# Mutating a nanobody against FabG

The target was FabG, a 3-oxoacyl-(acyl-carrier-protein) reductase from the Bacteroidota/Chlorobiota group.

Target sequence: MNVININLGGTFRAIRSVLPFMYKKGFGRIINFSSIVAQKGVIGTSAYAASKSALWGMTKAIAAENAQKGITINNINLGYMNAGMTLNEVPENLREEIIKQNPSKKLGDLENVYKTVKYLMDTEYINGTSIDLNGGLL

Starting nanobody: QVQLQESGGGLVQAGGSLRLSCAASGSNFSERIAGWYRQAPGKQREFVAISIGTWAGEAGSVKGRFTISRDNAKNTVYLQMNSLEPEDTAVYYCNVLQGASSYWGQGTQVTVSA

The two are predicted to dock like this:
């Protein structure tokens, strides 16, 4: 039973597969992720912006369609995190440039992802929005 | 409700290894966020590792030495701790998020002697 759905990449197909269970339950929380760091490395600023925009449009539509059914859907747009994927998949010289580019001059703490997910799950009036968890990165 | 059972702690010498386990009651573990935190004496609880769906990551302070993994069929999350240092001495807590609720284990003591 999928009362909670967390999607990396936030595909419409994945969301469509869980909605029937949430309809039956009268409750659901969908949280989609985008990330500037993919399994093959950094996807670049324009690709990151494009993925955020695509998630945002889809999310607003689904939120509006399901608002009266106890279902919320929101996005978290991840920047550079101080975690294994960023540290393992990014060459050291590029890591220095990444930190320099980041307005906060830091990599994000992975615990901030946990806190943000919990915040979205706890707060039913937040629906159809996107949260940039990226230290001010564009 | 989710009940969490931690195991695998103990006393180990510096440079040694331990594997912590946290078994969660119920089903649908693959949908849950699970993680590990630790609290050393006199310090605030700090983040160690998290597993979100197929994503996993460890805090920078333990990266390269600790690895989180999960077995969804057994509803269990693991923390493999290698190259242990005295600074790793703490009570380690498992955390699972189910619905809007956060569940914590009772903690397992890890003590690393010089």

The site combined a target helix running from L110 to D122, hydrophobic strand residues such as I6 and L8, and a short helical stretch around M85. The starting nanobody covered it with all three CDRs and part of its framework. Numbering is sequential along each chain, and residues belong to the nanobody unless marked as the target's. All structures and binding changes here were predicted by computation, not observed in experiments.

## 1. N28->L/I33->V/W55->Y/A100->W

In the starting design, N28 hydrogen-bonded to target M1 and the A100 backbone to target K118. I33 lay against target I6 and V117, and W55 against target L8, L78 and M85.

The variant ranked lower and was dropped. It could not be placed reliably on the target, and no single mutation could be blamed.

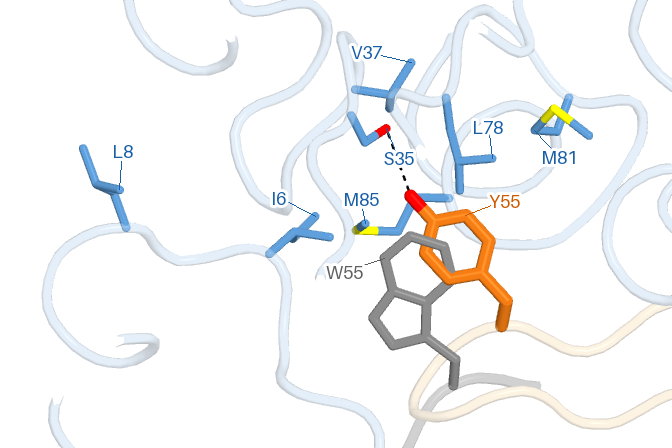
W55->Y near target L8, L78 and M85, with the old side chain in gray, the new one in orange and target residues in blue. Dashes in these pictures mark polar contacts in a single prediction; the description keeps to bonds found in a majority of the models.

## 2. I50->L/G57->D/L97->K/S102->T

I50 contacted target L110 and Y114, while G57 grazed target L110. L97 rested on target Y114, K118 and M121, and S102 hydrogen-bonded to that tyrosine.

Predicted binding was weaker than for the starting design, which remained the current lead. No dependable pose emerged. A lysine beside target K118 may have been unfavorable, but it was not tested alone.

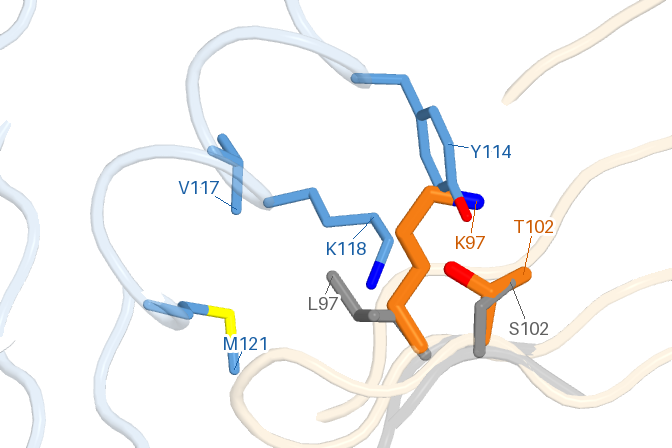
L97->K/S102->T laid onto the earlier pose, with target Y114, V117, K118 and M121.

## 3. G53->A

G53, in CDR2, had no lasting contact with the target. Adding a methyl group left the ranking essentially unchanged, and the mutation was not kept. The alanine only brushed target I6, while L97 lost contact with target M121.

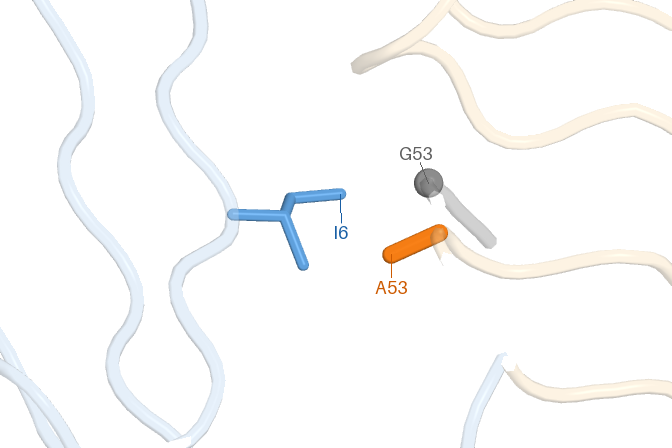
G53->A beside target I6.

## 4. G53->A/Q98->T/G99->V/A100->G

The same alanine came with three CDR3 mutations. Q98 had grazed target I4, G99 had grazed target I4 and M121, and the A100 backbone had bonded to target K118.

This variant ranked far higher and became the current lead. A53 settled against target I6, and V99 against target I4, F27 and M121. Backbone hydrogen bonds joined T98 to target K118 and G100 to target D122. Target Y114 lost its bond to S102 but gained one to the G35 backbone, along with contacts from Y37 and F47. The altered loop probably seated the whole helix better, although this variant alone could not divide the credit.

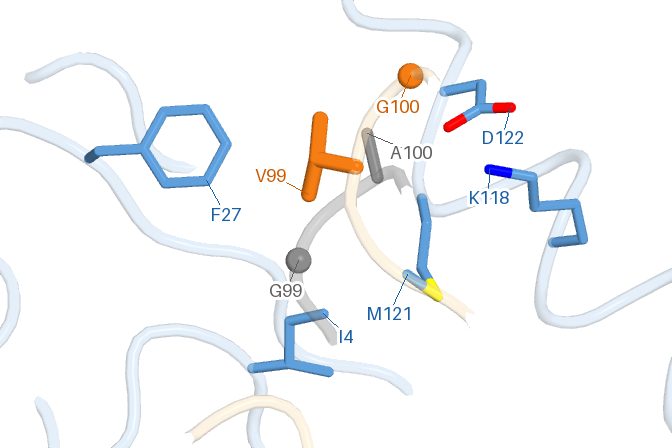
G99->V/A100->G with target I4, F27, K118, M121 and D122.

## 5. S101->L

In the current lead, the backbone of CDR3 residue S101 hydrogen-bonded to target K118. With leucine there, predicted binding was much weaker.

L101 made no stable contact, and the bonds from G35 to target Y114 and from Y37 to target E111 disappeared. S102 returned to target Y114, suggesting that the bulkier residue pushed the interface back toward its starting arrangement.

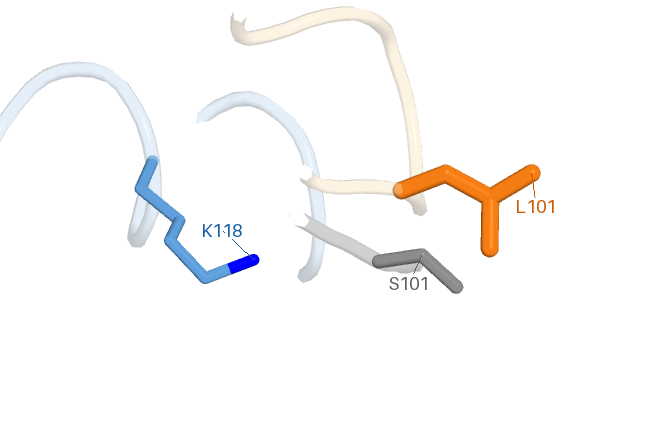
S101->L near target K118.

## 6. G100->A

This mutation restored the original alanine where the glycine backbone bonded to target D122. The variant ranked far lower.

A100 did not engage the target, and G35, Y37 and F47 all let go of target Y114. Glycine can adopt backbone angles that are costly for other residues, and the loop probably needed that freedom or the room it left.

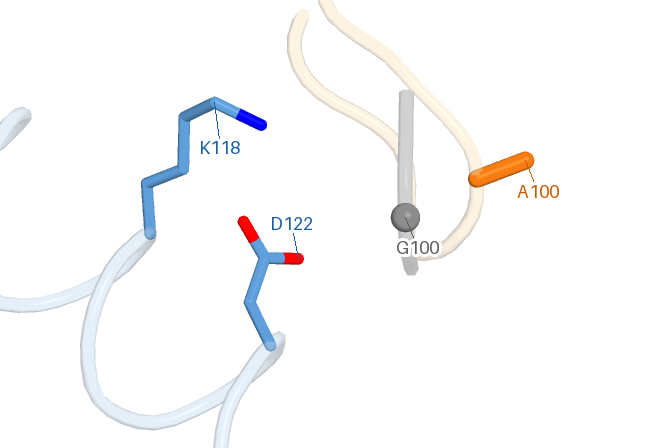
G100->A with target K118 and D122.

## 7. T98->Q

T98, whose backbone bonded to target K118, was returned to glutamine. Predicted binding weakened.

Q98 only skimmed target K118, M121 and D122, and the bonds from G35 to target Y114 and from E58 to target G84 were lost. The branched threonine may have held the CDR3 backbone in a shape suited to the helix.

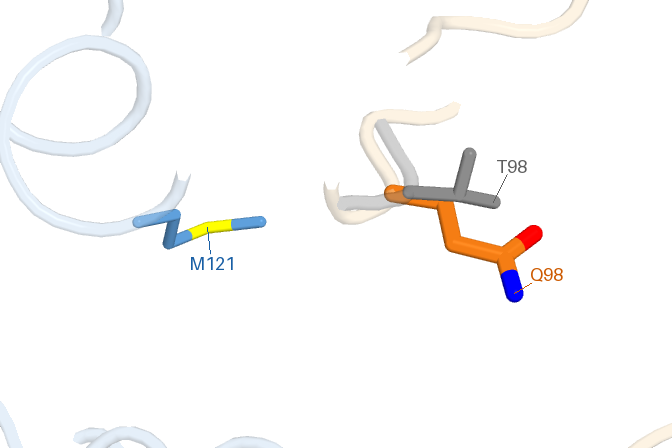
T98->Q near target M121.

## 8. A56->S

A56 sat in CDR2 without a persistent target contact. The serine variant ranked higher and was carried forward.

S56 also stayed clear of the target, and Y37 lost its contact with target Y114. The contacts did not explain the gain.

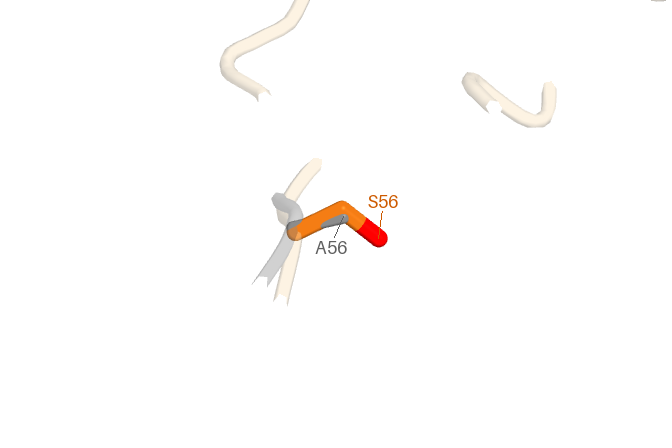
A56->S, with no target residue close enough to draw.

## 9. G35->E

G35, in CDR1, hydrogen-bonded through its backbone to target Y114. Glutamate made predicted binding far weaker, and the complex had no reliable pose. There was probably little room for a side chain beside the tyrosine, and burying a charge would have added to the cost.

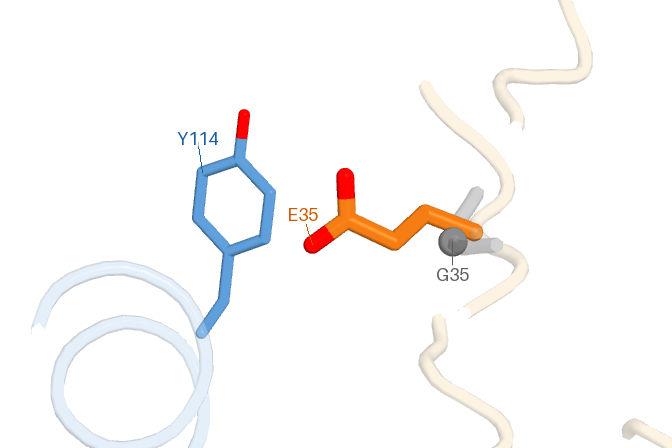
G35->E with target Y114.

## 10. N28->I/S56->A/T98->Q/V99->G

Neither N28 nor S56 was in regular contact with the target. The T98 backbone bonded to target K118, and V99 lay against target F27 and M121.

The combination ranked far below the current lead. The pose shifted, leaving Q98 and G99 only glancing contacts around target I4, while G35 released target Y114 and Y37 released target E111. Alanine at 56 and glutamine at 98 had each ranked lower in single comparisons. Removing the valine plausibly added to the loss, but its effect was not isolated.

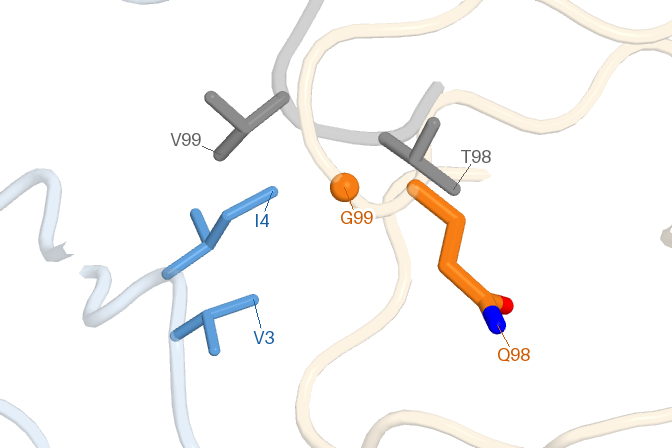
V99->G/T98->Q near target V3 and I4, with the old binder laid onto the new pose.

## 11. G35->I

Here a hydrophobic residue replaced the glycine whose backbone bonded to target Y114. Predicted binding was much weaker.

I35 touched the tyrosine, but I33 and the N95 backbone lost their hold on it, and T98 lost its bond to target K118. Since both charged and nonpolar replacements fared badly, crowding was the likeliest common cause.

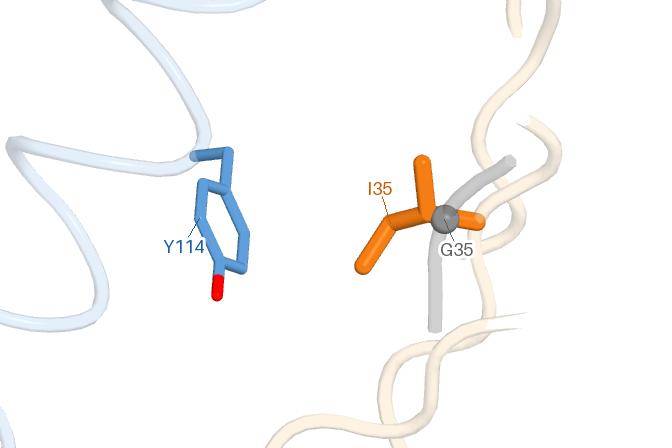
G35->I beside target Y114.

## 12. G57->D

G57, in CDR2, made only slight contact with target L110. Aspartate gave stronger predicted binding, and this variant became the current lead.

D57 fitted against target A83, G84, M85 and L110 and hydrogen-bonded to the backbone of target G84 and M85. Those residues begin a helical stretch, where free amide groups typically suit a carboxylate, so the aspartate may have capped it. The same mutation had appeared in variant 2, where its companions or the earlier background presumably hid its value.

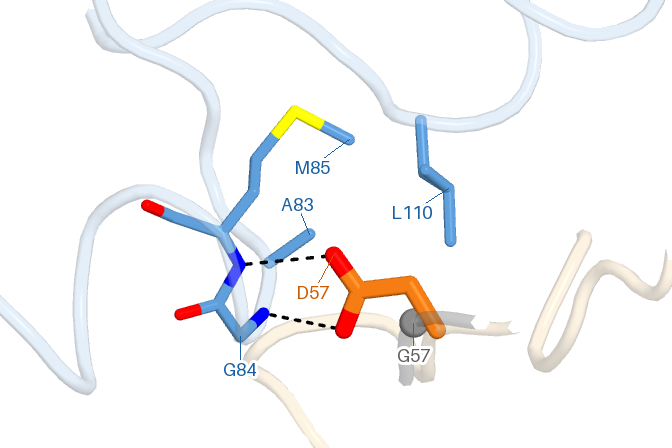
G57->D with target A83, G84, M85 and L110.

## 13. R32->M

R32, in CDR1, had no consistent partner on the target. The variant ranked about level with the current lead and was not kept. Methionine found no partner either, and although L97 regained target M121, position 32 seemed peripheral.

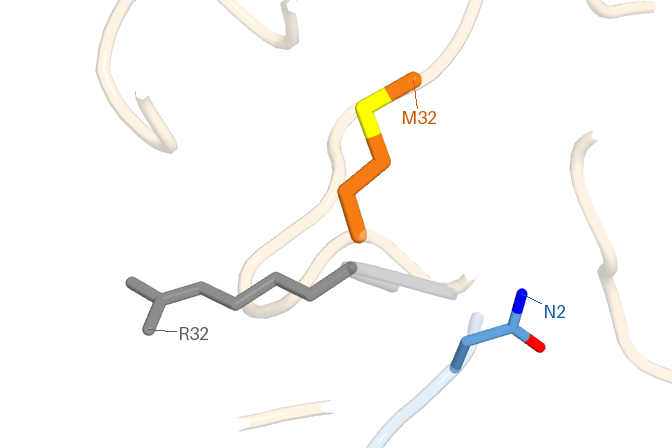
R32->M near target N2.

## 14. E58->W

E58, in CDR2, shared a backbone-to-backbone hydrogen bond with target G84. Predicted binding hardly changed with tryptophan, so glutamate stayed.

W58 kept the bond and added contacts with target A83, G84 and L87. Meanwhile K63 lost its contacts with target L87 and N88 and was no longer near the like charge of target R95. Gains and losses may have cancelled.

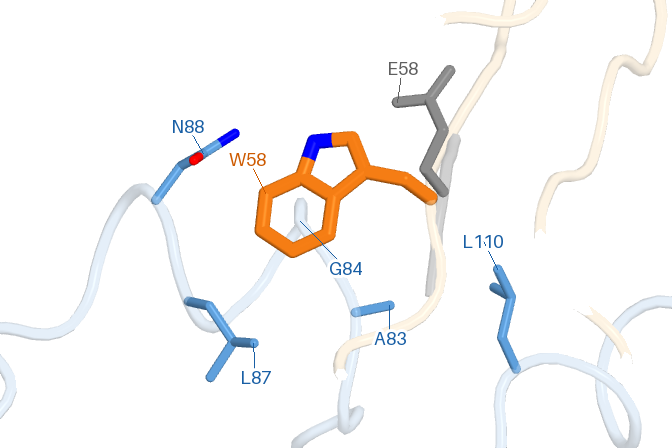
E58->W with target A83, G84, L87, N88 and L110.

## 15. E31->K/A59->Q/L97->V/G100->I

E31 lightly touched target V3 and I4, as A59 did target N82, A83 and L110. L97 lay against target Y114 and K118, and the G100 backbone bonded to target D122.

The variant ranked far lower. Q59 gained hydrogen bonds to target D109 and L110, and V97 kept the leucine's partners. However, I100 was disengaged, and both T98 and S101 lost their bonds to target K118. Given variant 6, replacing G100 was the most likely cause, though the other mutations may have contributed.

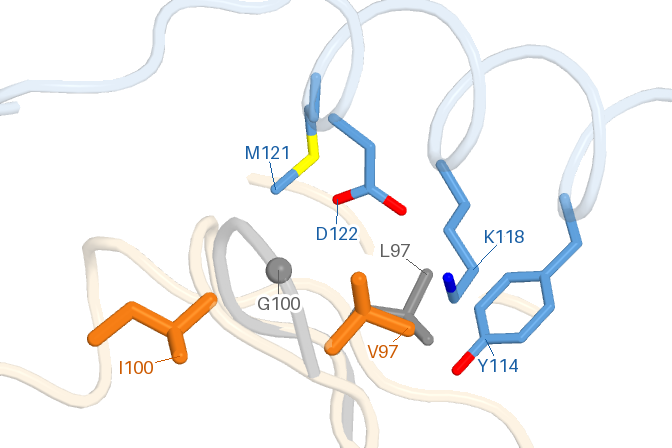
L97->V/G100->I with target Y114, K118, M121 and D122.

## 16. N95->L

N95, at the base of CDR3, lay against target Y114 and hydrogen-bonded to it through both backbone and side chain. Leucine, similar in size but nonpolar, greatly weakened predicted binding.

L95 still touched the tyrosine but made neither bond. G35 also lost its bond there, and Y37 parted from target E111. The polar network around the tyrosine apparently helped to position the neighboring framework.

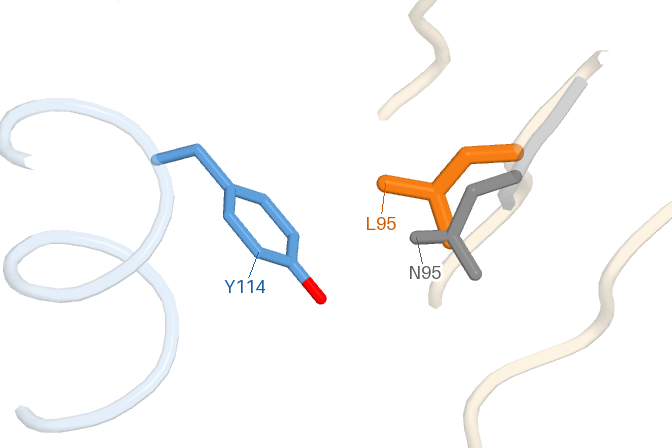
N95->L beside target Y114.

## 17. N95->D

Aspartate replaced the same asparagine at target Y114, preserving its shape while adding a negative charge. This variant ranked lower.

D95 retained both the packing and the hydrogen bonds, so lost contacts did not account for the result. Partly burying a charge may have carried a cost, though a smaller one than removing the polar group with leucine.

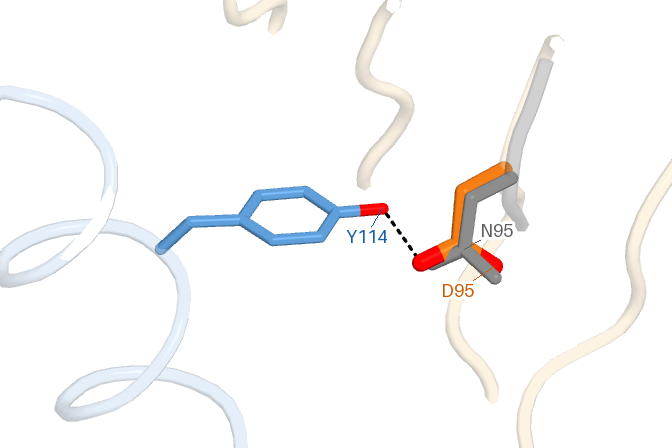
N95->D beside target Y114.

## The final design

Variant 12 was the best overall and ranked far higher than the starting nanobody. It carried G53->A/A56->S/G57->D/Q98->T/G99->V/A100->G, and its interface was predicted with confidence.

Final sequence: QVQLQESGGGLVQAGGSLRLSCAASGSNFSERIAGWYRQAPGKQREFVAISIATWSDEAGSVKGRFTISRDNAKNTVYLQMNSLEPEDTAVYYCNVLTVGSSYWGQGTQVTVSA

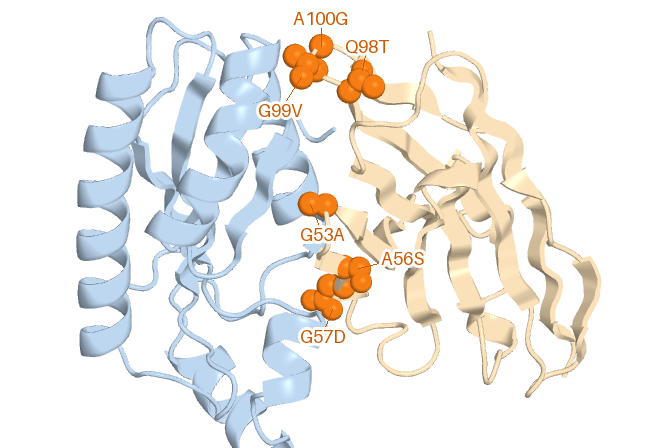
The final complex, with the target in pale blue, the nanobody in pale orange and the side chains that differ from the start as orange spheres.

## What this target wants from a binder

The predictions favored a close fit around target Y114, with glycine at 35 to leave room and a neutral, hydrogen-bonding asparagine at 95. Hydrophobic I33, F47, I50 and L97 surrounded the ring, while Y37 bonded to target E111.

Farther along the helix, they favored a CDR3 that offered its backbone to target K118 and D122, with threonine at 98, glycine at 100 and serine at 101. Valine at 99 supplied a nonpolar contact with target F27, although its separate contribution was not established.

In CDR2, they favored aspartate at 57 against the backbone of target G84 and M85, and serine at 56 for reasons the contacts did not reveal. Positions 32 and 58 each tolerated the one replacement tried.

The changes to avoid, by these predictions, were added side chains at 35 or 100, leucine at 101, glutamine at 98, and a nonpolar or acidic residue at 95.